# Fitting a minibinder to strands and loops

How can a small helical protein grip a surface of strands and loops, where greasy side chains lie among charges and exposed backbone? Covering the greasy parts tends to pay, but any polar group buried along the way needs a new partner. That was the problem posed by our target, a bacterial Ig-like domain-containing protein from Domibacillus.

Target sequence: MIKPFIQLAAVLIFLTGCQPEEQTVEMEKAPLQQLDSEENGLSISLRKVTDSELTIVIQNGRNIDFTYGRPFRIEQRIDNVWYVLPFNEDGSAFEDIKLLAGPRKQTIETVSLSQLADPLVPGDYRIVKSFSAFSINEQGAGVDGEAFWLAAPFKKEAIRSE

Starting binder: NPLYEKRLLTPEEKEKLIAAENKVQARWKEFREEYPDHPKLQEIMAIFKELMRRIQRSTPGNEPFSQAEIDQLHKESDEFIALLEANKN

Structure prediction before any mutation:
Amino acid sequence: MIKPFIQLAAVLIFLTGCQPEEQTVEMEKAPLQQLDSEENGLSISLRKVTDSELTIVIQNGRNIDFTYGRPFRIEQRIDNVWYVLPFNEDGSAFEDIKLLAGPRKQTIETVSLSQLADPLVPGDYRIVKSFSAFSINEQGAGVDGEAFWLAAPFKKEAIRSE
Amino acid sequence: NPLYEKRLLTPEEKEKLIAAENKVQARWKEFREEYPDHPKLQEIMAIFKELMRRIQRSTPGNEPFSQAEIDQLHKESDEFIALLEANKN
């Protein structure tokens, strides 16, 4: 009668001892490694970096409009290679809206970092956005030119220890 | 002065500007089709395109505008329709 009890105890030890390892998530390399902060007379830069948001400045030096959307990427530089930071489960859902950067104007946008899967650790980063030139056709409808990408680099600093 | 203070447009203000845009576009389409060889067609089209550009810059709602600027867009919309009427010969 003791043998079935010993076998059950061995099975319980085996089950509690065989937990699978959690997988590591490998970061995806950015599709474009070389990106400028200025192209076609449009530029992007950082005004403010916090733990939860970025304030970016879109400077339009042209007398035409540019269009852009809410979508963005955050990329991290590791050993001179840019990697795309993952969004959390809901973080890649963006409002489907067309925005305009007016001629000779500065546009200020706030971007939430809470869409990222993980908070930023200290390191070298860039925010990446797509833009297009915008014009009006003979019917009065907006027409987008070929898309181009801009990146604004920033650093995330270590919090000072006390 | 509140007339010149810039703010984001309300949904109602955006709707009214879109309605004005649609009205101007419809009147321009009629004029273009009826008078395709009008001697001022290119001049009038340039005025139309600039008005459309300014309205379409305002209606996404990400840029602040003053009440004076909003009122000016409506005024120019009415003036453009009057310009079309004046050139229907």
């Amino acid at each position: 009668m003791i043998k079935p009890f010993i076998q059950l105890a061995a099975v319980l030890i085996f089950l509690t001892g065989c937990q699978p390892e959690e997988q590591t998530v490998e970061m995806e390399k950015a599709p474009l490694q070389q990106l400028d902060s200025e192209e076609n007379g449009l530029s992007i830069s950082l005004r403010k970096v916090t733990d939860s948001e970025l304030t970016i400045v879109i400077q339009n030096g042209r007398n035409i409009d540019f269009t852009y959307g809410r979508p963005f990427r955050i990329e991290q530089r590791i050993d001179n290679v840019w990697y795309v930071l993952p969004f959390n489960e809901d973080g890649s859902a963006f409002e489907d809206i067309k925005l305009l950067a007016g001629p000779r104007k500065q546009t200020i946008e706030t971007v939430s970092l809470s869409q990222l899967a993980d908070p930023l650790v200290p390191g070298d980063y860039r925010i990446v956005k797509s833009f297009s030139a915008f014009s009006i056709n003979e019917q009065g409808a907006g027409v987008d030119g070929e898309a181009f990408w801009l990146a604004a680099p920033f650093k995330k600093e270590a919090i000072r220890s006390e | 002065n509140p007339l010149y203070e810039k703010r984001l447009l309300t949904p109602e203000e955006k709707e009214k500007l879109i309605a004005a845009e649609n009205k101007v576009q419809a009147r321009w389409k009629e004029f273009r089709e009826e008078y395709p060889d009008h001697p001022k067609l290119q001049e009038i089209m340039a005025i139309f395109k600039e008005l459309m550009r300014r309205i379409q810059r305002s209606t996404p709602g990400n840029e602040p505008f003053s009440q004076a600027e909003i009122d000016q867009l409506h005024k120019e919309s009415d003036e453009f329709i009057a310009l079309l009427e004046a050139n229907k010969n």

Every structure and binding outcome here was predicted by computation, and none was measured.

At the start, the binder's first two helices lay against the target stretch from I136 to G140, and the loop after helix 2 reached toward target L99. Each mutant was made from the working design, the best one so far.

## The charged edges

The first mutant combined R54K in helix 2 with E63A in the loop, and predicted affinity fell sharply. Binder R54 had no steady partner, whereas E63 had formed a salt bridge with target K105. Losing that pair may have mattered, but the mutant could not be placed reliably on the target.

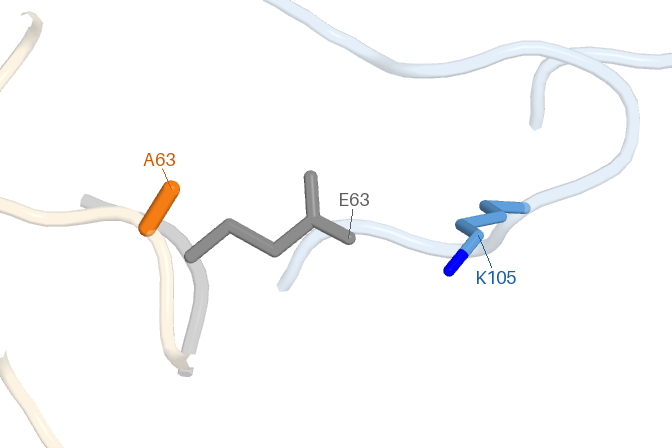
E63A overlaid on the earlier pose near target K105, with the old side chain gray, the new one orange and the target blue. Throughout, dashed lines are the polar contacts of just the one model drawn; a bond that most other predictions lack is treated as absent in the text.

Next came R32Y in helix 1 with R53L and R57Y in helix 2, which were predicted to weaken binding. Binder R53 had paired with target D65, something leucine cannot do, and R57 had rested against target P103. With no trustworthy complex, the blame could not be divided.

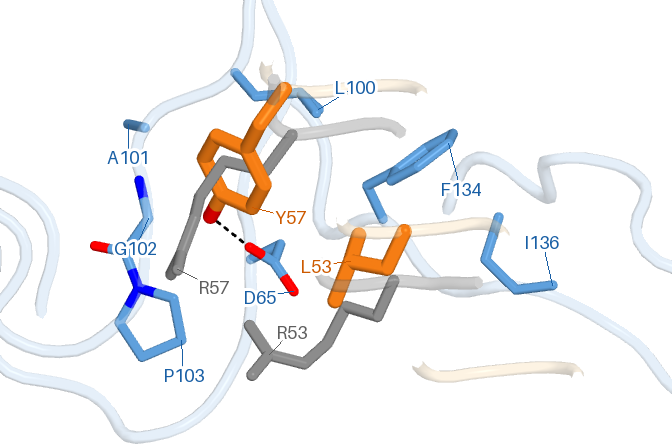
R57Y and R53L, with target residues including D65, P103 and I136.

E21I and R32K, both in helix 1, gave a much lower predicted affinity. Binder E21 had made no lasting contact, and R32 had only grazed target E138 and Q139. The mutant's placement was uncertain, and the old contacts did not explain the loss.

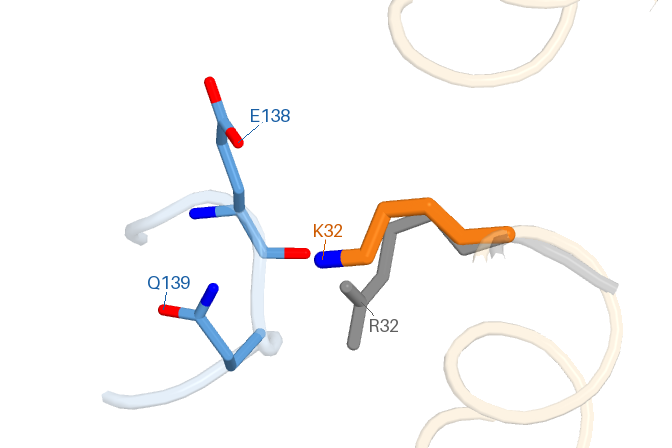
R32K overlaid on the earlier pose beside target E138 and Q139.

## The binder loop and the patch around target L100

Pairing R32K with the loop swap P60F was predicted to boost binding greatly. Proline had merely brushed target K98 and L100, while phenylalanine lay against both, plus target T67 and F134. A broad ring plausibly buried more of this patch. Meanwhile, binder K32 formed a salt bridge with target E138, so either swap could have contributed. Both entered the working design.

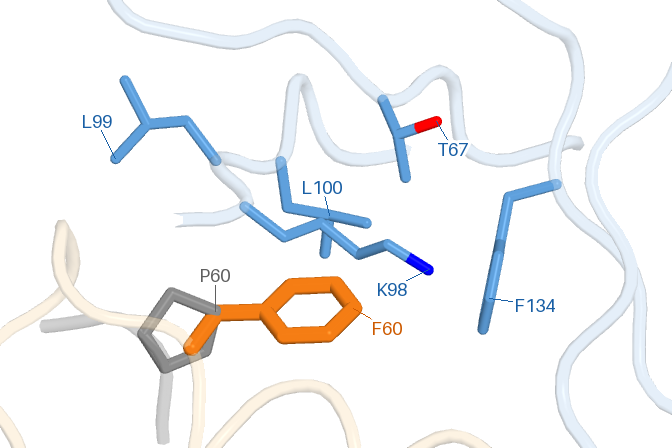
P60F among target T67, K98, L99, L100 and F134.

The mutant carrying M45L, R53A and N62I was inferior by the score. In helix 2, leucine still touched target E138, but alanine gave up the salt bridge to target D65. In the loop, isoleucine kept asparagine's contact with target L99 and lost its hydrogen bond to the backbone of target L100. Those polar losses were a likely cost.

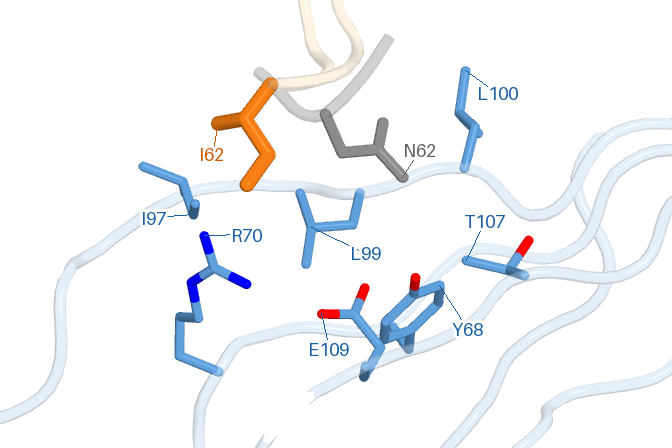
N62I with nearby target residues, including Y68, L99 and L100.

With Q25K, K32A and G61L, predicted affinity fell steeply. Helix 1 lost both the hydrogen bond from Q25 to the backbone of target G140 and the salt bridge to target E138. The new loop leucine covered the patch used by binder F60, which let go of target T67 and L100, suggesting that the neighbours competed for one surface.

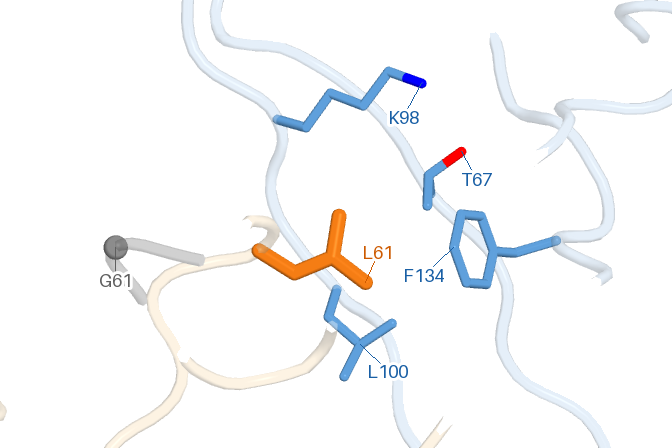
G61L against target T67, K98, L100 and F134, with the old binder overlaid on the new pose.

K32F with F60V was predicted to diminish binding markedly. The salt bridge to target E138 disappeared, and of the four target residues that F60 had touched, valine reached only K98. It was probably too short to span the patch.

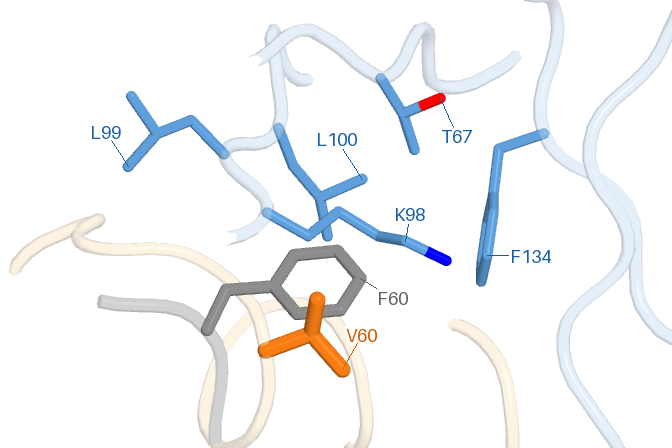
F60V beside target T67, K98, L99, L100 and F134.

## The helices and the stretch around target E138

Predicted affinity rose with K49M in helix 2 and I70V in helix 3. Methionine kept lysine's contacts with target I136 and E138 and added N137, perhaps because an uncharged, flexible chain settled there more easily. Binder position 70 stayed off the interface. Elsewhere, binder Q56 gained target I136 and binder F60 gained target L99, while the salt bridge to target K105 went. Both swaps were carried forward.

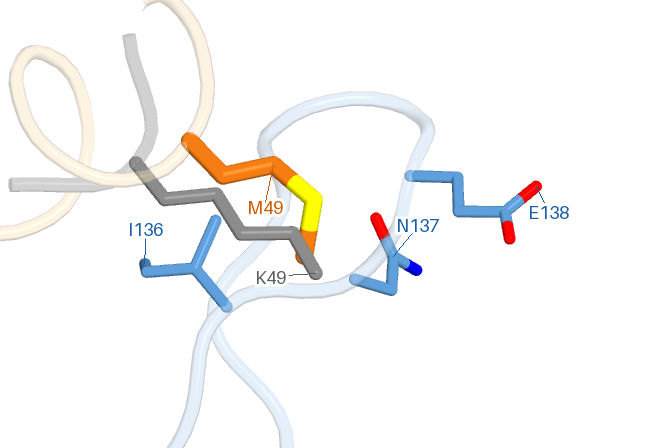
K49M alongside target I136, N137 and E138.

P11E, M49K and G61L together were far inferior by the score. Binder position 11 had no steady contact either way, and the restored lysine lost target N137. Leucine again intruded beside binder F60, which lost target L99 and L100. It also replaced a glycine whose backbone had been hydrogen-bonded to that of target K98.

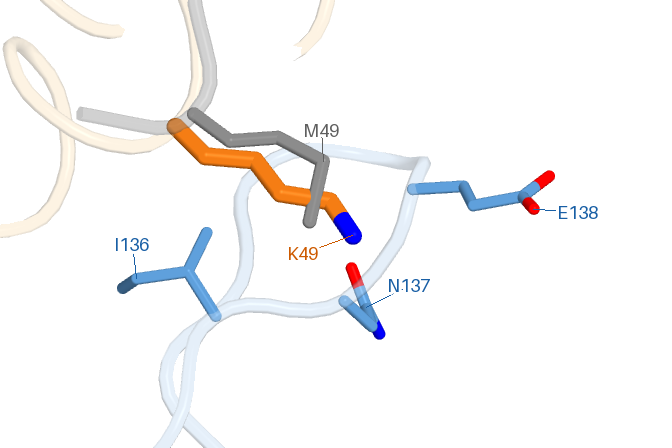
M49K alongside target I136, N137 and E138.

Swapping two phenylalanines, through F48M and F60I, was predicted to weaken binding severely. In helix 2, F48 had lain against target Q139 and G140, where methionine found no steady hold. The loop isoleucine only skimmed target L99. The binder also adopted a different pose, as though one or both rings had helped to position it.

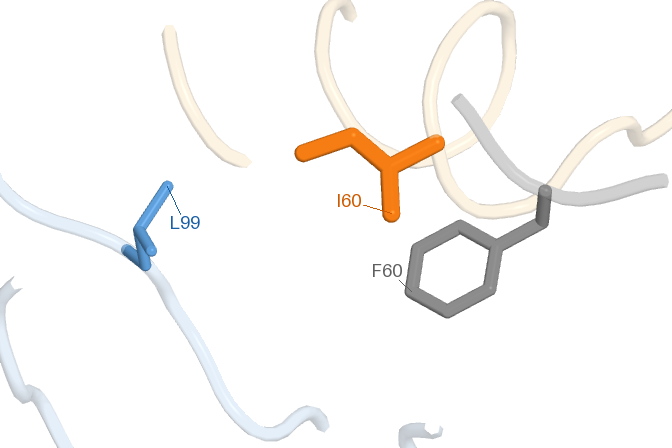
F60I near target L99, with the old binder overlaid on the new pose.

For Q25D, R53K and E63D, predicted affinity was far lower. No dependable complex emerged. Binder Q25 had bonded to the backbone of target G140, R53 had paired with target D65, and E63 had touched target L100. Although the swaps looked mild, aspartate is shorter than glutamine and lacks its hydrogen-bond donor, which may have hurt.

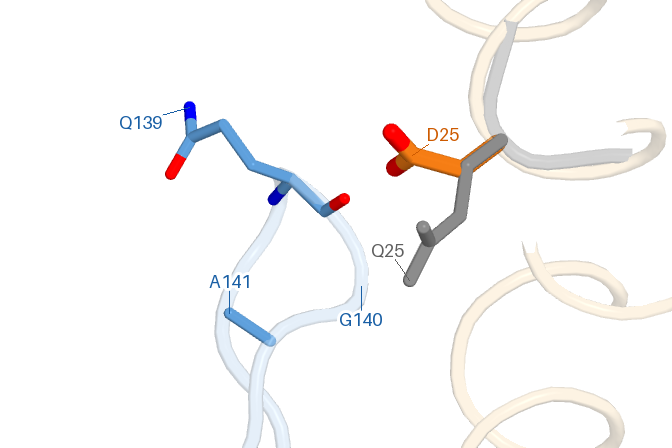
Q25D overlaid on the earlier pose near target Q139, G140 and A141.

## Where helix 2 meets the loop

R57Y, E63M and P64L were predicted to strengthen binding. Tyrosine replaced arginine's salt bridge to target D65 with a hydrogen bond, lay against target D65 and L100, and removed a positive charge near target K105. Methionine kept glutamate's contact with target L100, while binder position 64 remained unengaged. Less repulsion and a greasier partner for that leucine were plausible reasons. All three swaps joined the working design, including R57Y, which had earlier appeared in a mutant that was set aside.

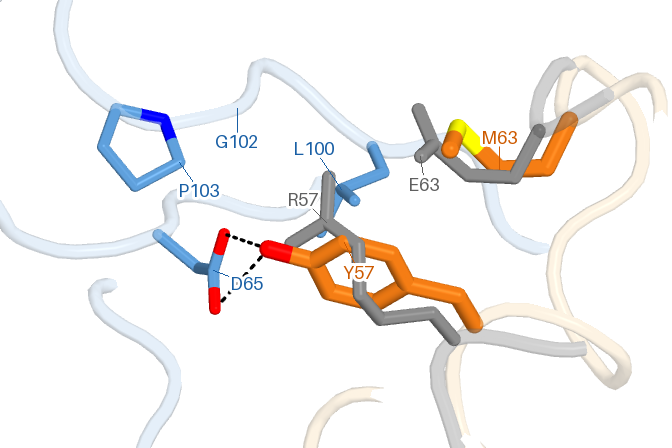
R57Y and E63M with target D65, L100, G102 and P103.

After Q25S and N62D, predicted affinity fell. The loop aspartate gained a salt bridge with target R70, but the two swapped positions lost their hydrogen bonds to the target backbone at G140 and L100. The new charge pair apparently did not compensate.

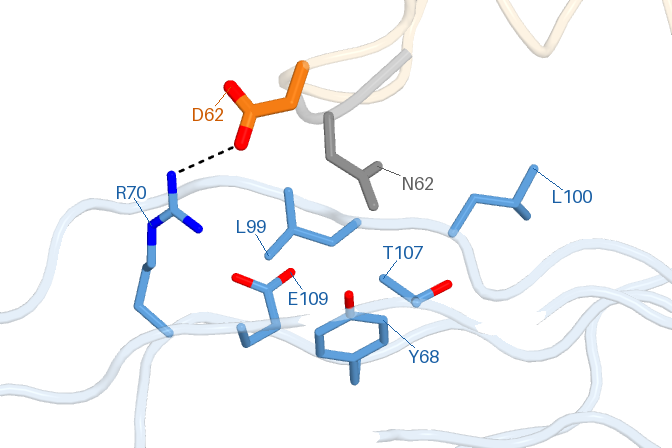
N62D with target residues including R70, L99 and L100.

The combination of K32N, G61Q and N62Y proved greatly inferior by the score. Binder K32 had by then been only skimming the target, and glutamine preserved the backbone bond to target K98 while reaching target I97. Tyrosine lay against target R70 and L99 but lost the bond to the backbone of target L100. Extra bulk seemed a poor substitute for that bond.

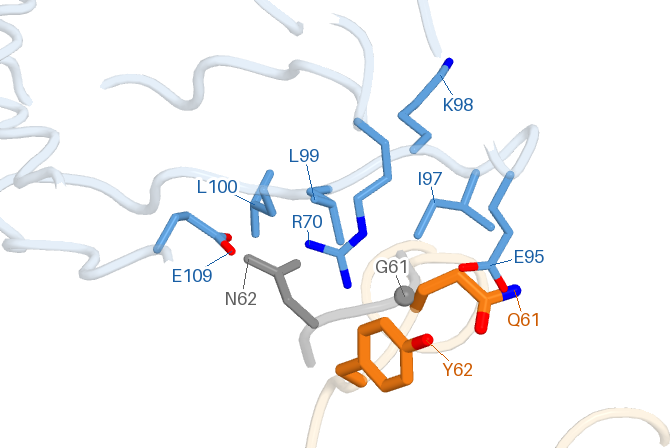
N62Y and G61Q with target residues including R70, I97, K98 and L99.

## Along helix 2

F48L with Q56M sent predicted affinity far lower. Binder Q56 had hydrogen-bonded to the target backbone at G140 and G142, a role methionine cannot fill, and leucine removed the ring beside target Q139 and G140. Either loss might explain why the binder found no convincing position.

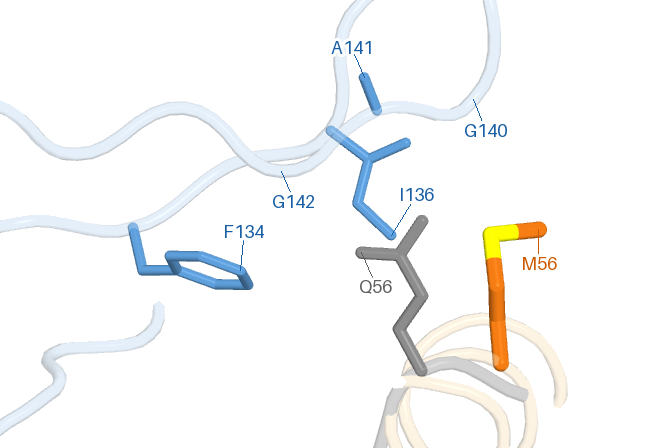
Q56M near target F134, I136, G140, A141 and G142.

M45Q, M49Y and Y57L were predicted to diminish binding greatly. The two methionines had covered target I136, N137 and E138 between them, and Y57 had bonded to target D65. The swaps added polarity, added bulk and removed a hydroxyl, respectively, but the complex was too uncertain to show which mattered.

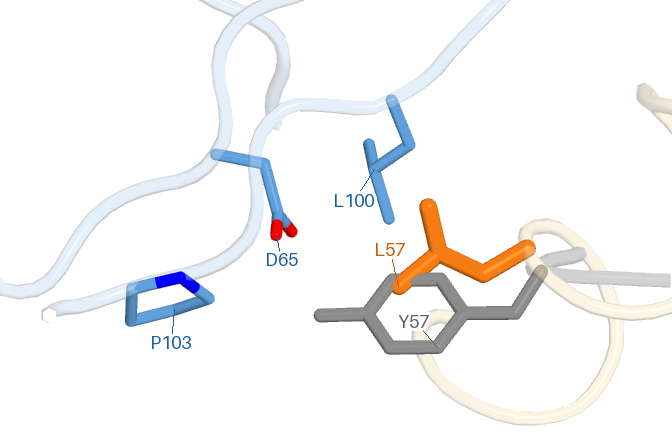
Y57L overlaid on the earlier pose near target D65, L100 and P103.

With Y57H and F60H, predicted affinity fell a long way. Binder H57 still bonded to target D65, but H60 exchanged phenylalanine's broad packing for a backbone hydrogen bond to target K98. Binder N62 found new hydrogen bonds, while W28 and G61 lost theirs. A smaller, polar ring probably suited the patch poorly.

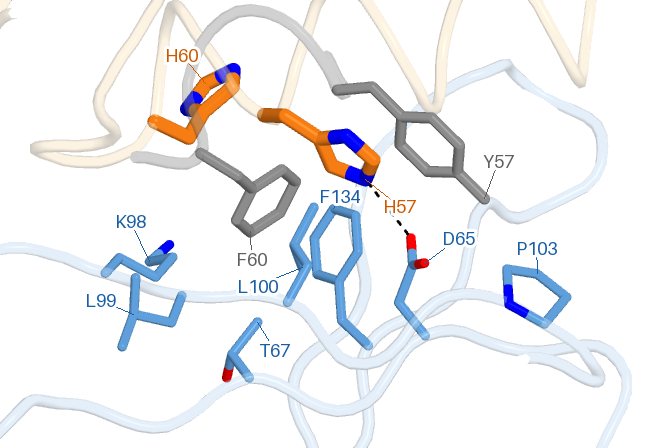
Y57H and F60H with target residues including D65, K98, L100 and F134.

## The whole interface

The best design overall carried R32K, K49M, R57Y, P60F, E63M, P64L and I70V. Its interface was confidently modelled, and its predicted affinity was far higher than at the start.

Final binder: NPLYEKRLLTPEEKEKLIAAENKVQARWKEFKEEYPDHPKLQEIMAIFMELMRRIQYSTFGNMLFSQAEVDQLHKESDEFIALLEANKN

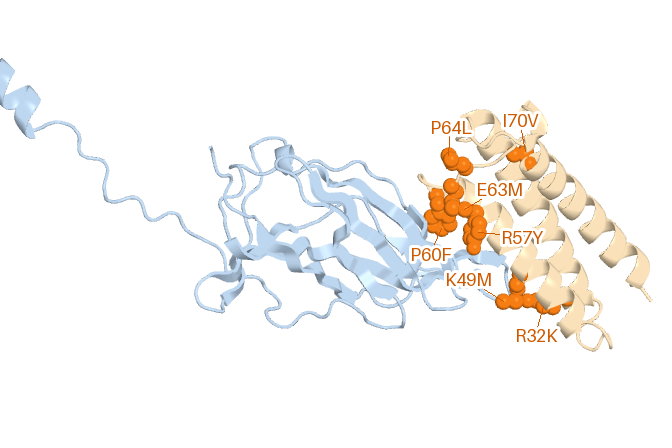
The final complex, with the target pale blue, the binder pale orange and side chains that differ from the start as orange spheres.

So what did this target want? Around target I136 to G142, the predictions favored hydrogen bonds to the backbone from binder Q25, W28 and Q56, supported by a ring at F48 and flexible, nonpolar methionines at 45, 49 and 52. At target D65, they favored the charge of binder R53 beside the hydrogen-bonding ring of Y57. Around target L100, they favored a large, nonpolar ring at binder 60, glycine at 61, asparagine's amide at 62 and methionine at 63.

Because every mutant carried several swaps, these individual preferences remained inferences. Taken together, the predictions argued against making binder F60 smaller or more polar, crowding it from position 61, or trading hydrogen bonds to the target backbone for extra bulk or charge.